# Interface swaps in a nanobody against a citrate-binding protein-like target

The target was a citrate-binding protein-like sequence from the PACMAD clade of grasses, possibly a single domain of a larger protein. The site consisted largely of strands and loops bearing a mixture of aromatic, polar and charged side chains.

Target: SLSLSLSLSLSTSKQRVYSSGVWQFEGYGYIPCGTSGASVMQIFGAAEHATTLMLHVYGGRLTYYHDVAAAGVVDAAIYDRWFRLNVIHDVAASNVTVFVDGERRLTAPGRGGDSHYFKFGVYGQSRNGMSYRMESRWRDVKVFTKCST

Starting nanobody (VHH): QVQLVESGGGLVQPGGSLRLSCVASGFGNFNFSGFDFGWFRQAPGKEREGLSRIINGKGEYTSYSDSVKGRFTISRDNAKNTVYLQMNSLKPEDTAVYYCVAEDDTKGYFLEYWGQGTQVTVSS

Modelled complex:
Amino acid sequence: SLSLSLSLSLSTSKQRVYSSGVWQFEGYGYIPCGTSGASVMQIFGAAEHATTLMLHVYGGRLTYYHDVAAAGVVDAAIYDRWFRLNVIHDVAASNVTVFVDGERRLTAPGRGGDSHYFKFGVYGQSRNGMSYRMESRWRDVKVFTKCST
Amino acid sequence: QVQLVESGGGLVQPGGSLRLSCVASGFGNFNFSGFDFGWFRQAPGKEREGLSRIINGKGEYTSYSDSVKGRFTISRDNAKNTVYLQMNSLKPEDTAVYYCVAEDDTKGYFLEYWGQGTQVTVSS
């Protein structure tokens, strides 16, 4: 079952918004075969863009935006299995690191901005290339930041 | 809407170079700097292949497929609303229609606009 706290309301309510520090998303995702042309996870907020990160799905590949070149493929076979996703955003260092099943798969630059939050779900990307049906499932979603002492 | 027009294709000998240009235009509140760009190609009988992307951010991100890394260079000129693909050391395997793609990430969802393509033919 889906176990979401405040993160279930990302599109409709307040959520953990940050402007600094090191923040981490962790969640278990599942993407059924047939979902394509969709964004399934994002860091919302950037200087001249809406997002600092999107993870898209194209034909079973999990990608950094629509970067289907080798460097942009986060996972080559994401369909029909539960996977653990960890995304770390270091705002000051201006980088984002993506792990799938505990393995680092992508390091990308941050995109600036004063306000960020994590989003997950299924969001269509364009009319061309979108599958007829799009679905993602998420469980045990958590957001972490380092405690200051 | 956003329109993309590619140019610079043509016939070239192996080992030669070409520079493709992609001029972007739009209505109203078009903001070139709010778009990321990429190049794809499609050869006869093959699937469309992603070649390169350029993403504006605090640290400029560019990426290349293994098939073109070291030979092709993506760049942009925001004053001219233009994206370039400099193609060096061309091989017959580079023969394809080349497409510029603009990616609009200004509203929290992702839209793509594709050009009509420009033919590149590499033959002796």

All structures and binding effects were model predictions, and experiments might show otherwise. Numbering ran sequentially along each chain, not by an antibody scheme. Each step swapped binder residues in the incumbent, the best design so far, and was compared with it. Only favored variants were carried forward.

## Step 1: E112Y

The CDR3 swap E112Y was disfavored by the calculation. Glu112 had both rested against and hydrogen-bonded to target His66. Tyrosine kept the packing but bonded to target Tyr58 instead, suggesting that the new bond was a poor substitute for the old one.

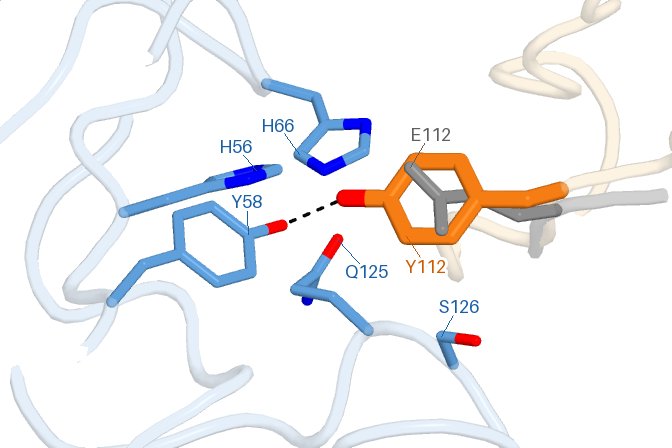
E112Y near target Tyr58 and His66, with the old side chain in gray, the new one in orange and target residues in blue. These views use one predicted model apiece and draw its polar contacts as dashes; the discussion ignores those that don't recur across predictions.

## Step 2: G34D, Y61H, G108A, Y109K

Together, G34D, Y61H, G108A and Y109K had a strongly negative predicted effect. Binder Tyr61 had lain against target Tyr64 and Pro109 and hydrogen-bonded to Asp67, while the other three had only grazed the surface. The variant could not be placed reliably, leaving the responsible swap unclear.

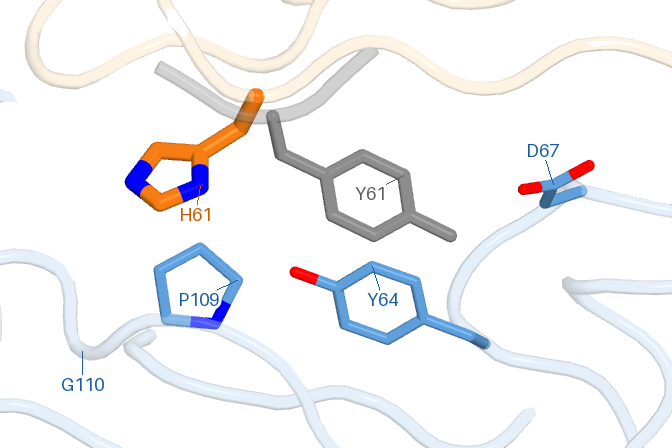
Y61H, laid onto the incumbent's pose, beside target Tyr64, Asp67 and Pro109.

## Step 3: D36T, K58L

D36T with K58L left the prediction essentially unchanged and was not retained. In CDR1, threonine gave up the salt bridge to target Arg111, and Ser33 lost its bond to target Glu48. New contacts may have compensated: Leu58 in CDR2 met target Gly112, and the CDR3 backbone bonded to target His49 and Gln42.

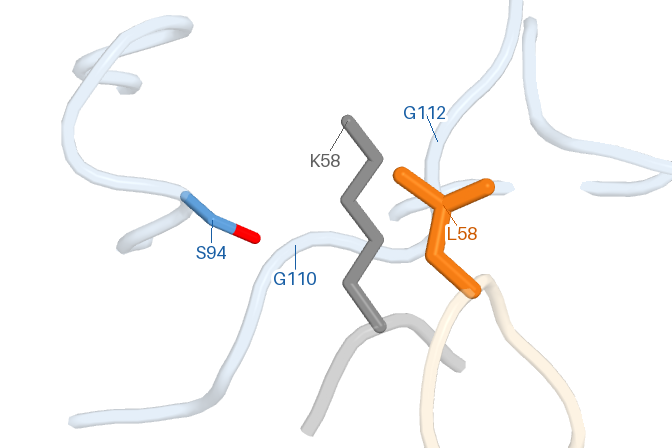
K58L with target Ser94, Gly110 and Gly112.

## Step 4: I55V, K58L, K107N, F110E

The calculation disfavored the combination of I55V, K58L, K107N and F110E. Phe110 in CDR3 had nestled among target Met54, His56, Tyr65, His66 and Gln125. Glu110 packed against only the first two, although it added a hydrogen bond to target His56 and a backbone bond with Ser126. Val55 still touched target Tyr64, and binder positions 58 and 107 stayed peripheral, making lost aromatic packing a plausible cause.

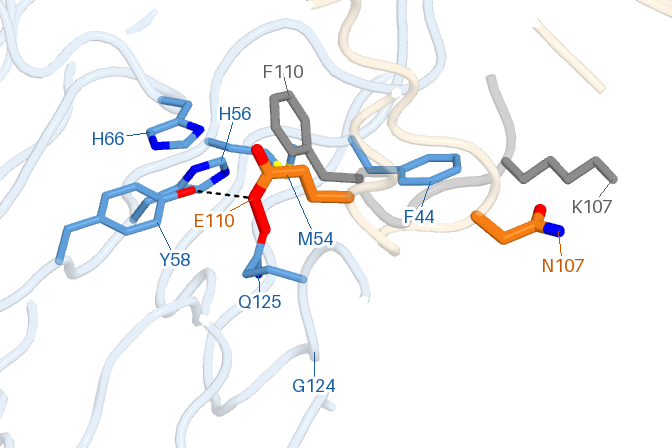
F110E and K107N among target Phe44, Met54, His56 and His66.

## Step 5: D36G, R53G

The predicted effect of D36G and R53G was about neutral, so the incumbent stayed. The glycines removed the salt bridge to target Arg111 and most of the contact between binder position 53 and target Asp67. Gains elsewhere, including framework Phe40 against target Val68 and a bond from binder Glu103 to target His56, may have balanced these losses.

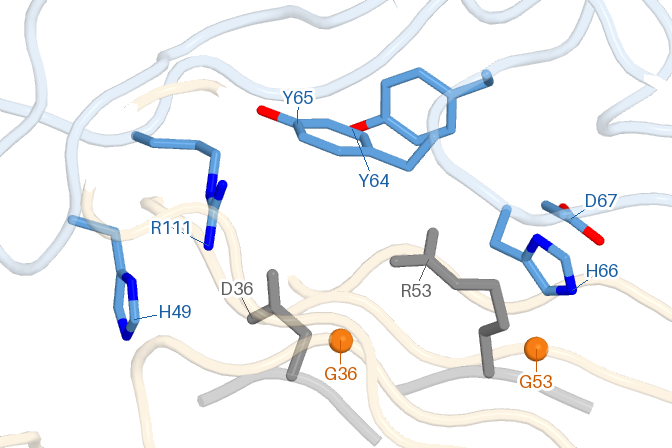
R53G and D36G near target Asp67 and Arg111.

## Step 6: G34H, D105W, T106Y, F110Y

A variant carrying G34H, D105W, T106Y and F110Y was strongly disfavored, and no dependable complex emerged. Asp105 in CDR3 had hydrogen-bonded to target Ala50 and Thr51 and paired with the charge of Arg111. Tryptophan probably could not reproduce that compact polar fit, though the other three swaps also added bulk.

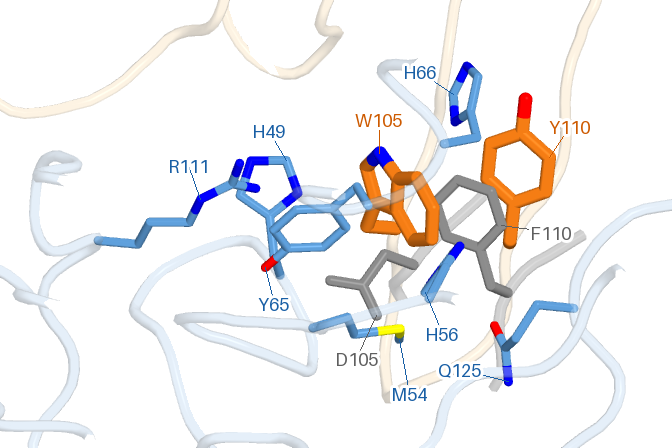
D105W and F110Y with target His49, Met54, His66 and Arg111.

## Step 7: Y61E, G108F

Pairing Y61E with G108F gave a large negative predicted effect and left the binding geometry uncertain. Glutamate put a negative charge where binder Tyr61 had bonded to the acidic target Asp67. Phenylalanine added a ring where binder Gly108 had skimmed target Gln42, Phe44, Ala50 and Met54. Either repulsion or crowding could have been responsible.

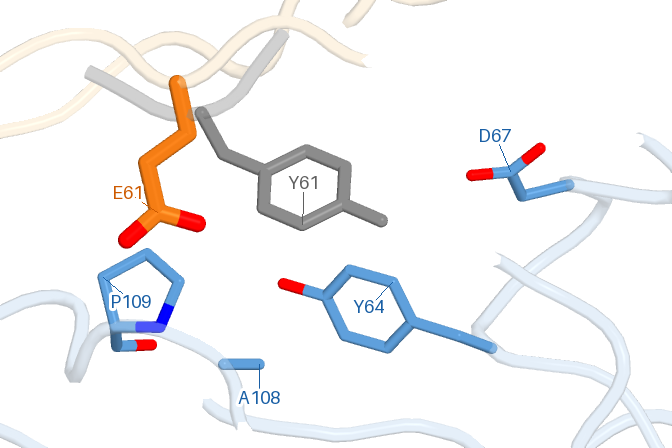
Y61E, superimposed on the incumbent's pose, near target Tyr64, Asp67 and Pro109.

## Step 8: R53S, I55Y, N56R, G108E

The calculation strongly disfavored R53S, I55Y, N56R and G108E together and found no convincing placement. The three original CDR2 residues had contacted target Asp67, Tyr64 and Arg111, respectively. An arginine near target Arg111 may have been repelled, and glutamate may not have fitted in place of binder Gly108.

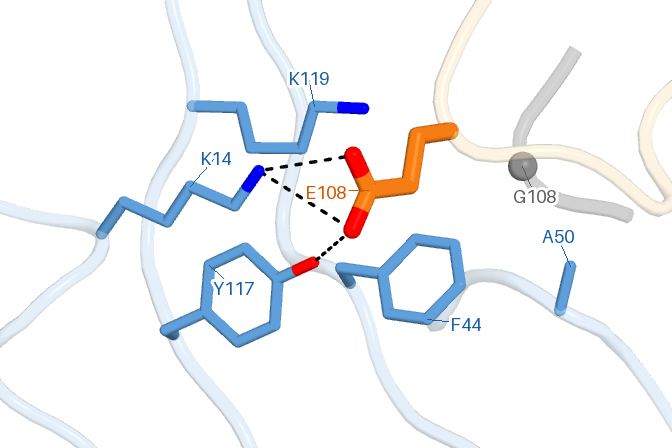
G108E with target Phe44, Ala50 and Lys119.

## Step 9: G34S, L111K

G34S with L111K was favored by the calculation, and this variant became the incumbent. The backbone of binder Ser34 bonded to target His49, while Lys111 brushed target Ser126 where leucine had made no lasting contact. Binder Gly108 and Phe110 also gained backbone bonds to target Gln42 and Ser126, respectively. The pair may have seated the loops better, but neither swap was tested alone.

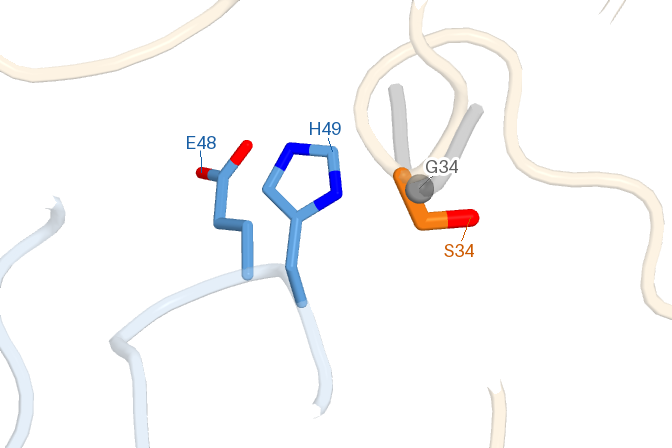
G34S beside target Glu48 and His49.

## Step 10: Y109I

On its own, Y109I had a positive predicted effect and was carried forward. Like tyrosine, isoleucine only grazed target Met54 and Gly124, so local contacts did not explain the gain. The benefit may have been indirect: in CDR2, Asn56 and Lys58 made backbone bonds to target Arg111 and Gly110, respectively, and Lys58 settled against target Ser94.

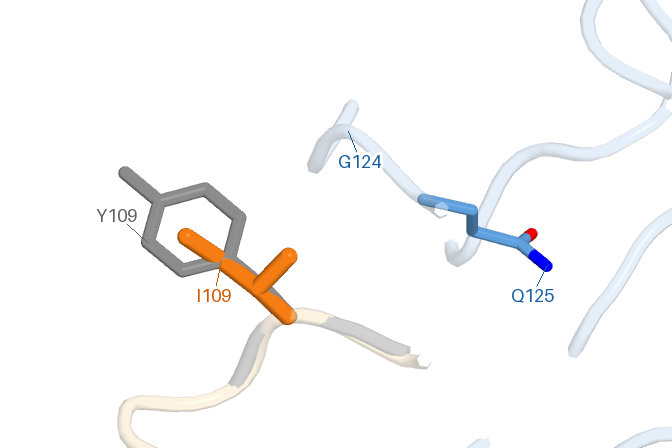
Y109I near target Gly124 and Gln125.

## Step 11: S34L, D36K, D105L, F110M

The predicted effect of S34L, D36K, D105L and F110M was strongly negative, with no trustworthy pose. Lys36 reversed a charge that had paired with target Arg111, Leu105 lacked the carboxylate that had bonded to target Ala50 and Thr51, and Met110 removed the ring beside target His56 and His66. Any of these could have contributed.

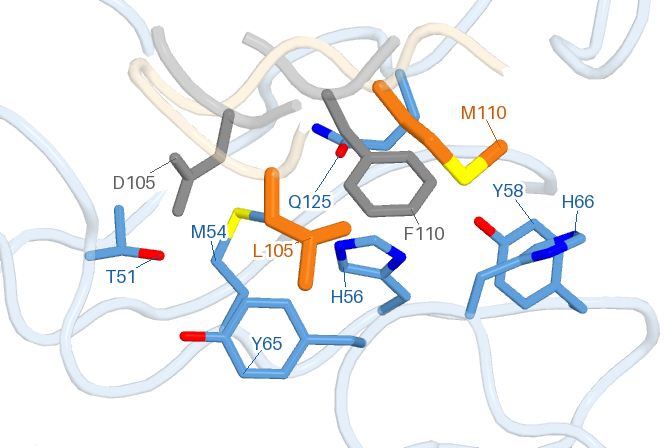
F110M and D105L among target Thr51, Met54, His56 and His66.

## Step 12: S34L, Y61F

S34L combined with Y61F was strongly disfavored. Leu34 kept the backbone bond to target His49 and added packing against Glu48. Phe61, lacking the hydroxyl, held on to target Pro109 but lost Tyr64. Binder Arg53 and Ile55 also lost their packing against target Tyr65 and Arg111, respectively, suggesting that one or both swaps loosened CDR2.

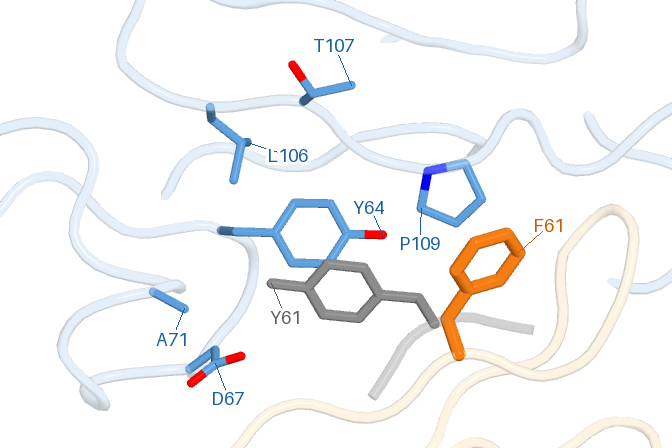
Y61F with target Tyr64, Asp67 and Pro109.

## Step 13: E103D, K107D, G108S, E112D

Introducing E103D, K107D, G108S and E112D had a negative predicted effect. The shorter Asp112 left target His66 for Arg127, and Ser108 lost the backbone bond to target Gln42. Binder Asp105 also stopped packing against target Ala50 and Met54. These losses seemed likelier causes than the marginal contacts at binder positions 103 and 107.

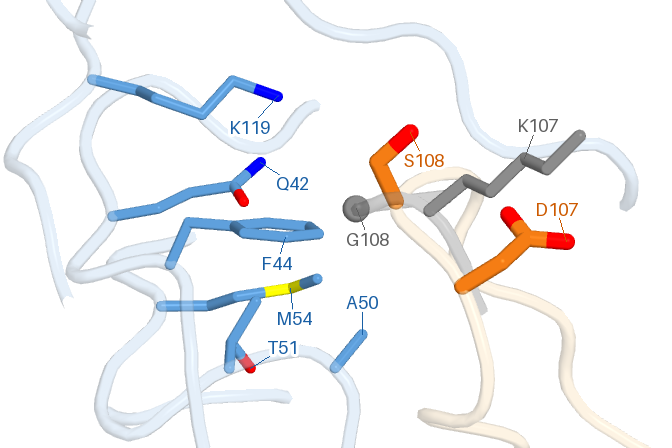
G108S and K107D near target Gln42, Phe44, Ala50 and Lys119.

## Step 14: D36R, F110W

The calculation strongly disfavored D36R with F110W. Arg36 leaned on target Tyr65 but forfeited the hydrogen bond to His49 and the salt bridge to Arg111. Trp110 kept most of the old packing, yet lost target Gln125 and the backbone bond with Ser126. Since uncharged replacements for binder Asp36 had been tolerated, charge reversal or the larger ring probably mattered more than the missing salt bridge.

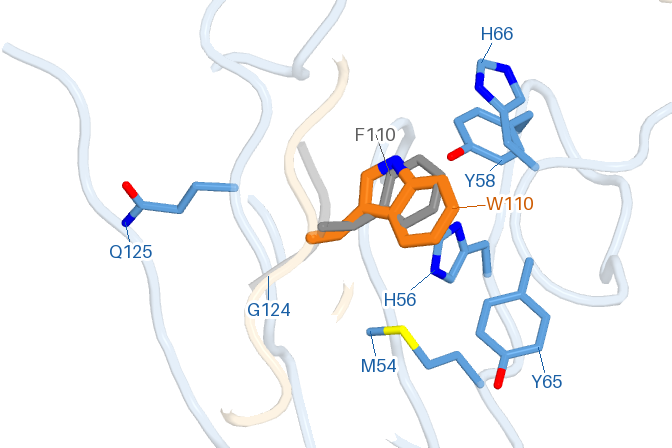
F110W among target Met54, His56, Tyr65, His66 and Gln125.

## Step 15: S34G, I55Q, K58N, E112Q

S34G, I55Q, K58N and E112Q were jointly favored, and all four entered the incumbent. Gln112 preserved the packing and hydrogen bond with target His66 without a charge. Gln55 stayed against target Arg111 but left Tyr64, while binder positions 34 and 58 lost their backbone bonds. Binder Asn56 now rested on target His49 and bonded to Arg111 through its side chain instead of its backbone. That may have helped, but with binder Arg53 also near the like charge of target Arg111, the contacts gave no clear explanation.

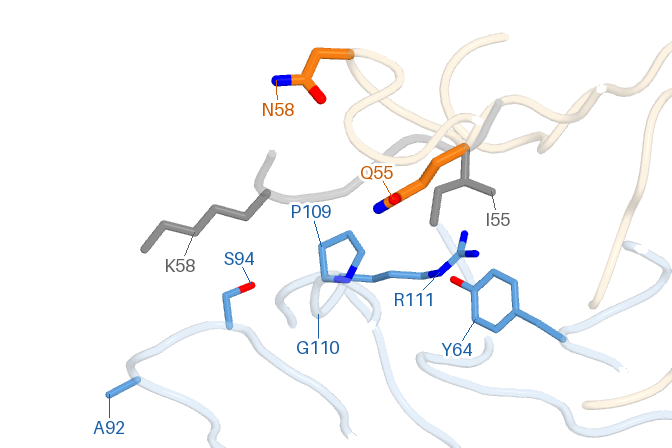
I55Q and K58N with target Tyr64, Ser94, Gly110 and Arg111.

## Step 16: D105G, K111Q

For D105G with K111Q, the predicted effect was strongly negative, and the complex could not be modelled with confidence. Binder Asp105 had hydrogen-bonded to target His49, Ala50 and Thr51 and touched Met54, whereas Lys111 had simply rested on target Ser126. Removal of the carboxylate was therefore the likelier cause.

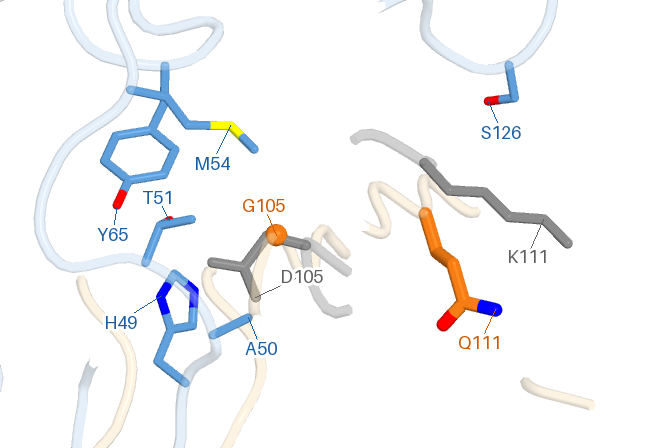
D105G and K111Q, laid onto the incumbent's pose, with target His49, Ala50, Thr51 and Ser126.

## Step 17: R53K, G57A

R53K and G57A together were strongly disfavored by the calculation. Lys53 kept contact with target Asp67 but not Tyr65, and Ala57 lost glycine's faint contact with target Glu48. Binder Gln55 and Asn56 lost their hold on target Arg111, as did Ser33 on target Glu48. Because R53G had been tolerated in step 5, albeit in another background, alanine may have contributed by distorting CDR2.

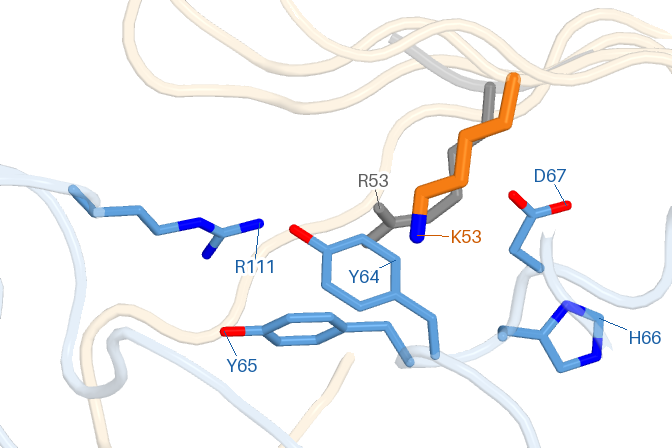
R53K near target Tyr65, Asp67 and Arg111.

## Step 18: D105L, G108N

D105L plus G108N produced a large negative predicted effect and no reliable binding mode. Although similar to aspartate in shape, leucine could not supply its side-chain hydrogen bonds to target His49, Ala50 and Thr51. Asparagine may also have disturbed the backbone bond from binder position 108 to target Gln42.

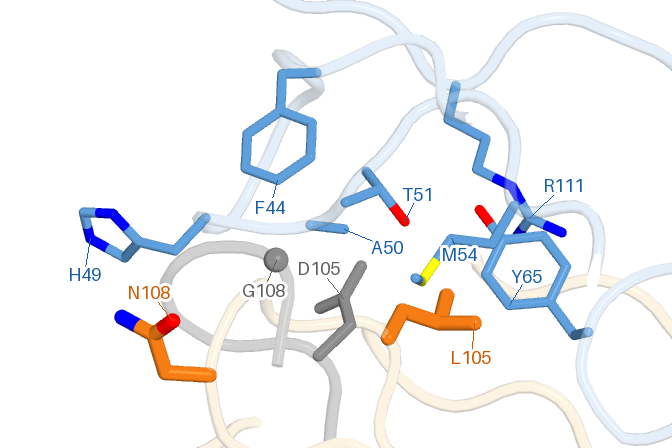
D105L and G108N among target Phe44, His49, Ala50 and Thr51.

## The final design: I55Q, K58N, Y109I, L111K, E112Q

The best design overall came from step 15. It was strongly favored over the start and had a confidently predicted interface. It carried I55Q, K58N, Y109I, L111K and E112Q, with position 34 returned to glycine.

Final nanobody: QVQLVESGGGLVQPGGSLRLSCVASGFGNFNFSGFDFGWFRQAPGKEREGLSRIQNGNGEYTSYSDSVKGRFTISRDNAKNTVYLQMNSLKPEDTAVYYCVAEDDTKGIFKQYWGQGTQVTVSS

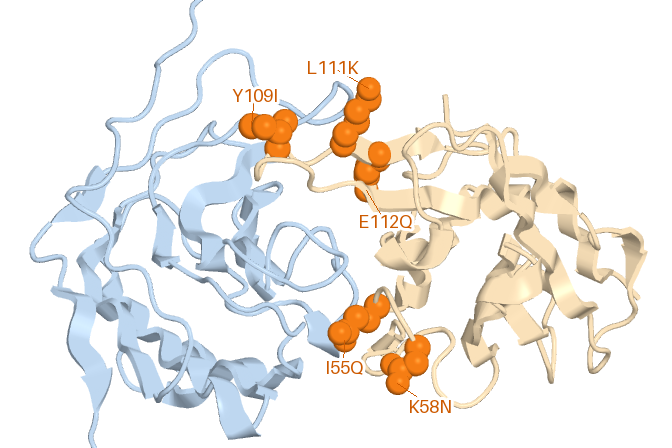
The whole final complex, with the target in pale blue, the binder in pale orange and side chains that differ from the start as orange spheres.

## What the predictions favored against this target

CDR3 carried much of the modelled interface. The predictions favored a small carboxylate at binder position 105 for the target loop from His49 to Thr51, glycine at 108 beside target Gln42, and phenylalanine at 110 against target Met54, His56, Tyr65, His66 and Gln125. In CDR2, they favored tyrosine at 61, offering a ring to target Tyr64 and Pro109 and a hydroxyl to Asp67. Every variant that altered one of these four binder positions was disfavored, although each also carried other swaps.

Around this core, the predictions favored glutamate or glutamine at binder position 112, both able to hydrogen-bond to target His66, and isoleucine over tyrosine at 109, the only gain isolated to one swap. In the best design, neutral amides at binder positions 55 and 56 met target Arg111, and Lys111 lay against target Ser126.

The salt bridge from binder Asp36 appeared dispensable, but a positive charge there occurred only in strongly disfavored variants, as did side chains larger than serine at position 34 and the pairing of R53K with G57A. The predictions favored avoiding those changes and, above all, keeping the binder's Tyr61, Asp105, Gly108 and Phe110.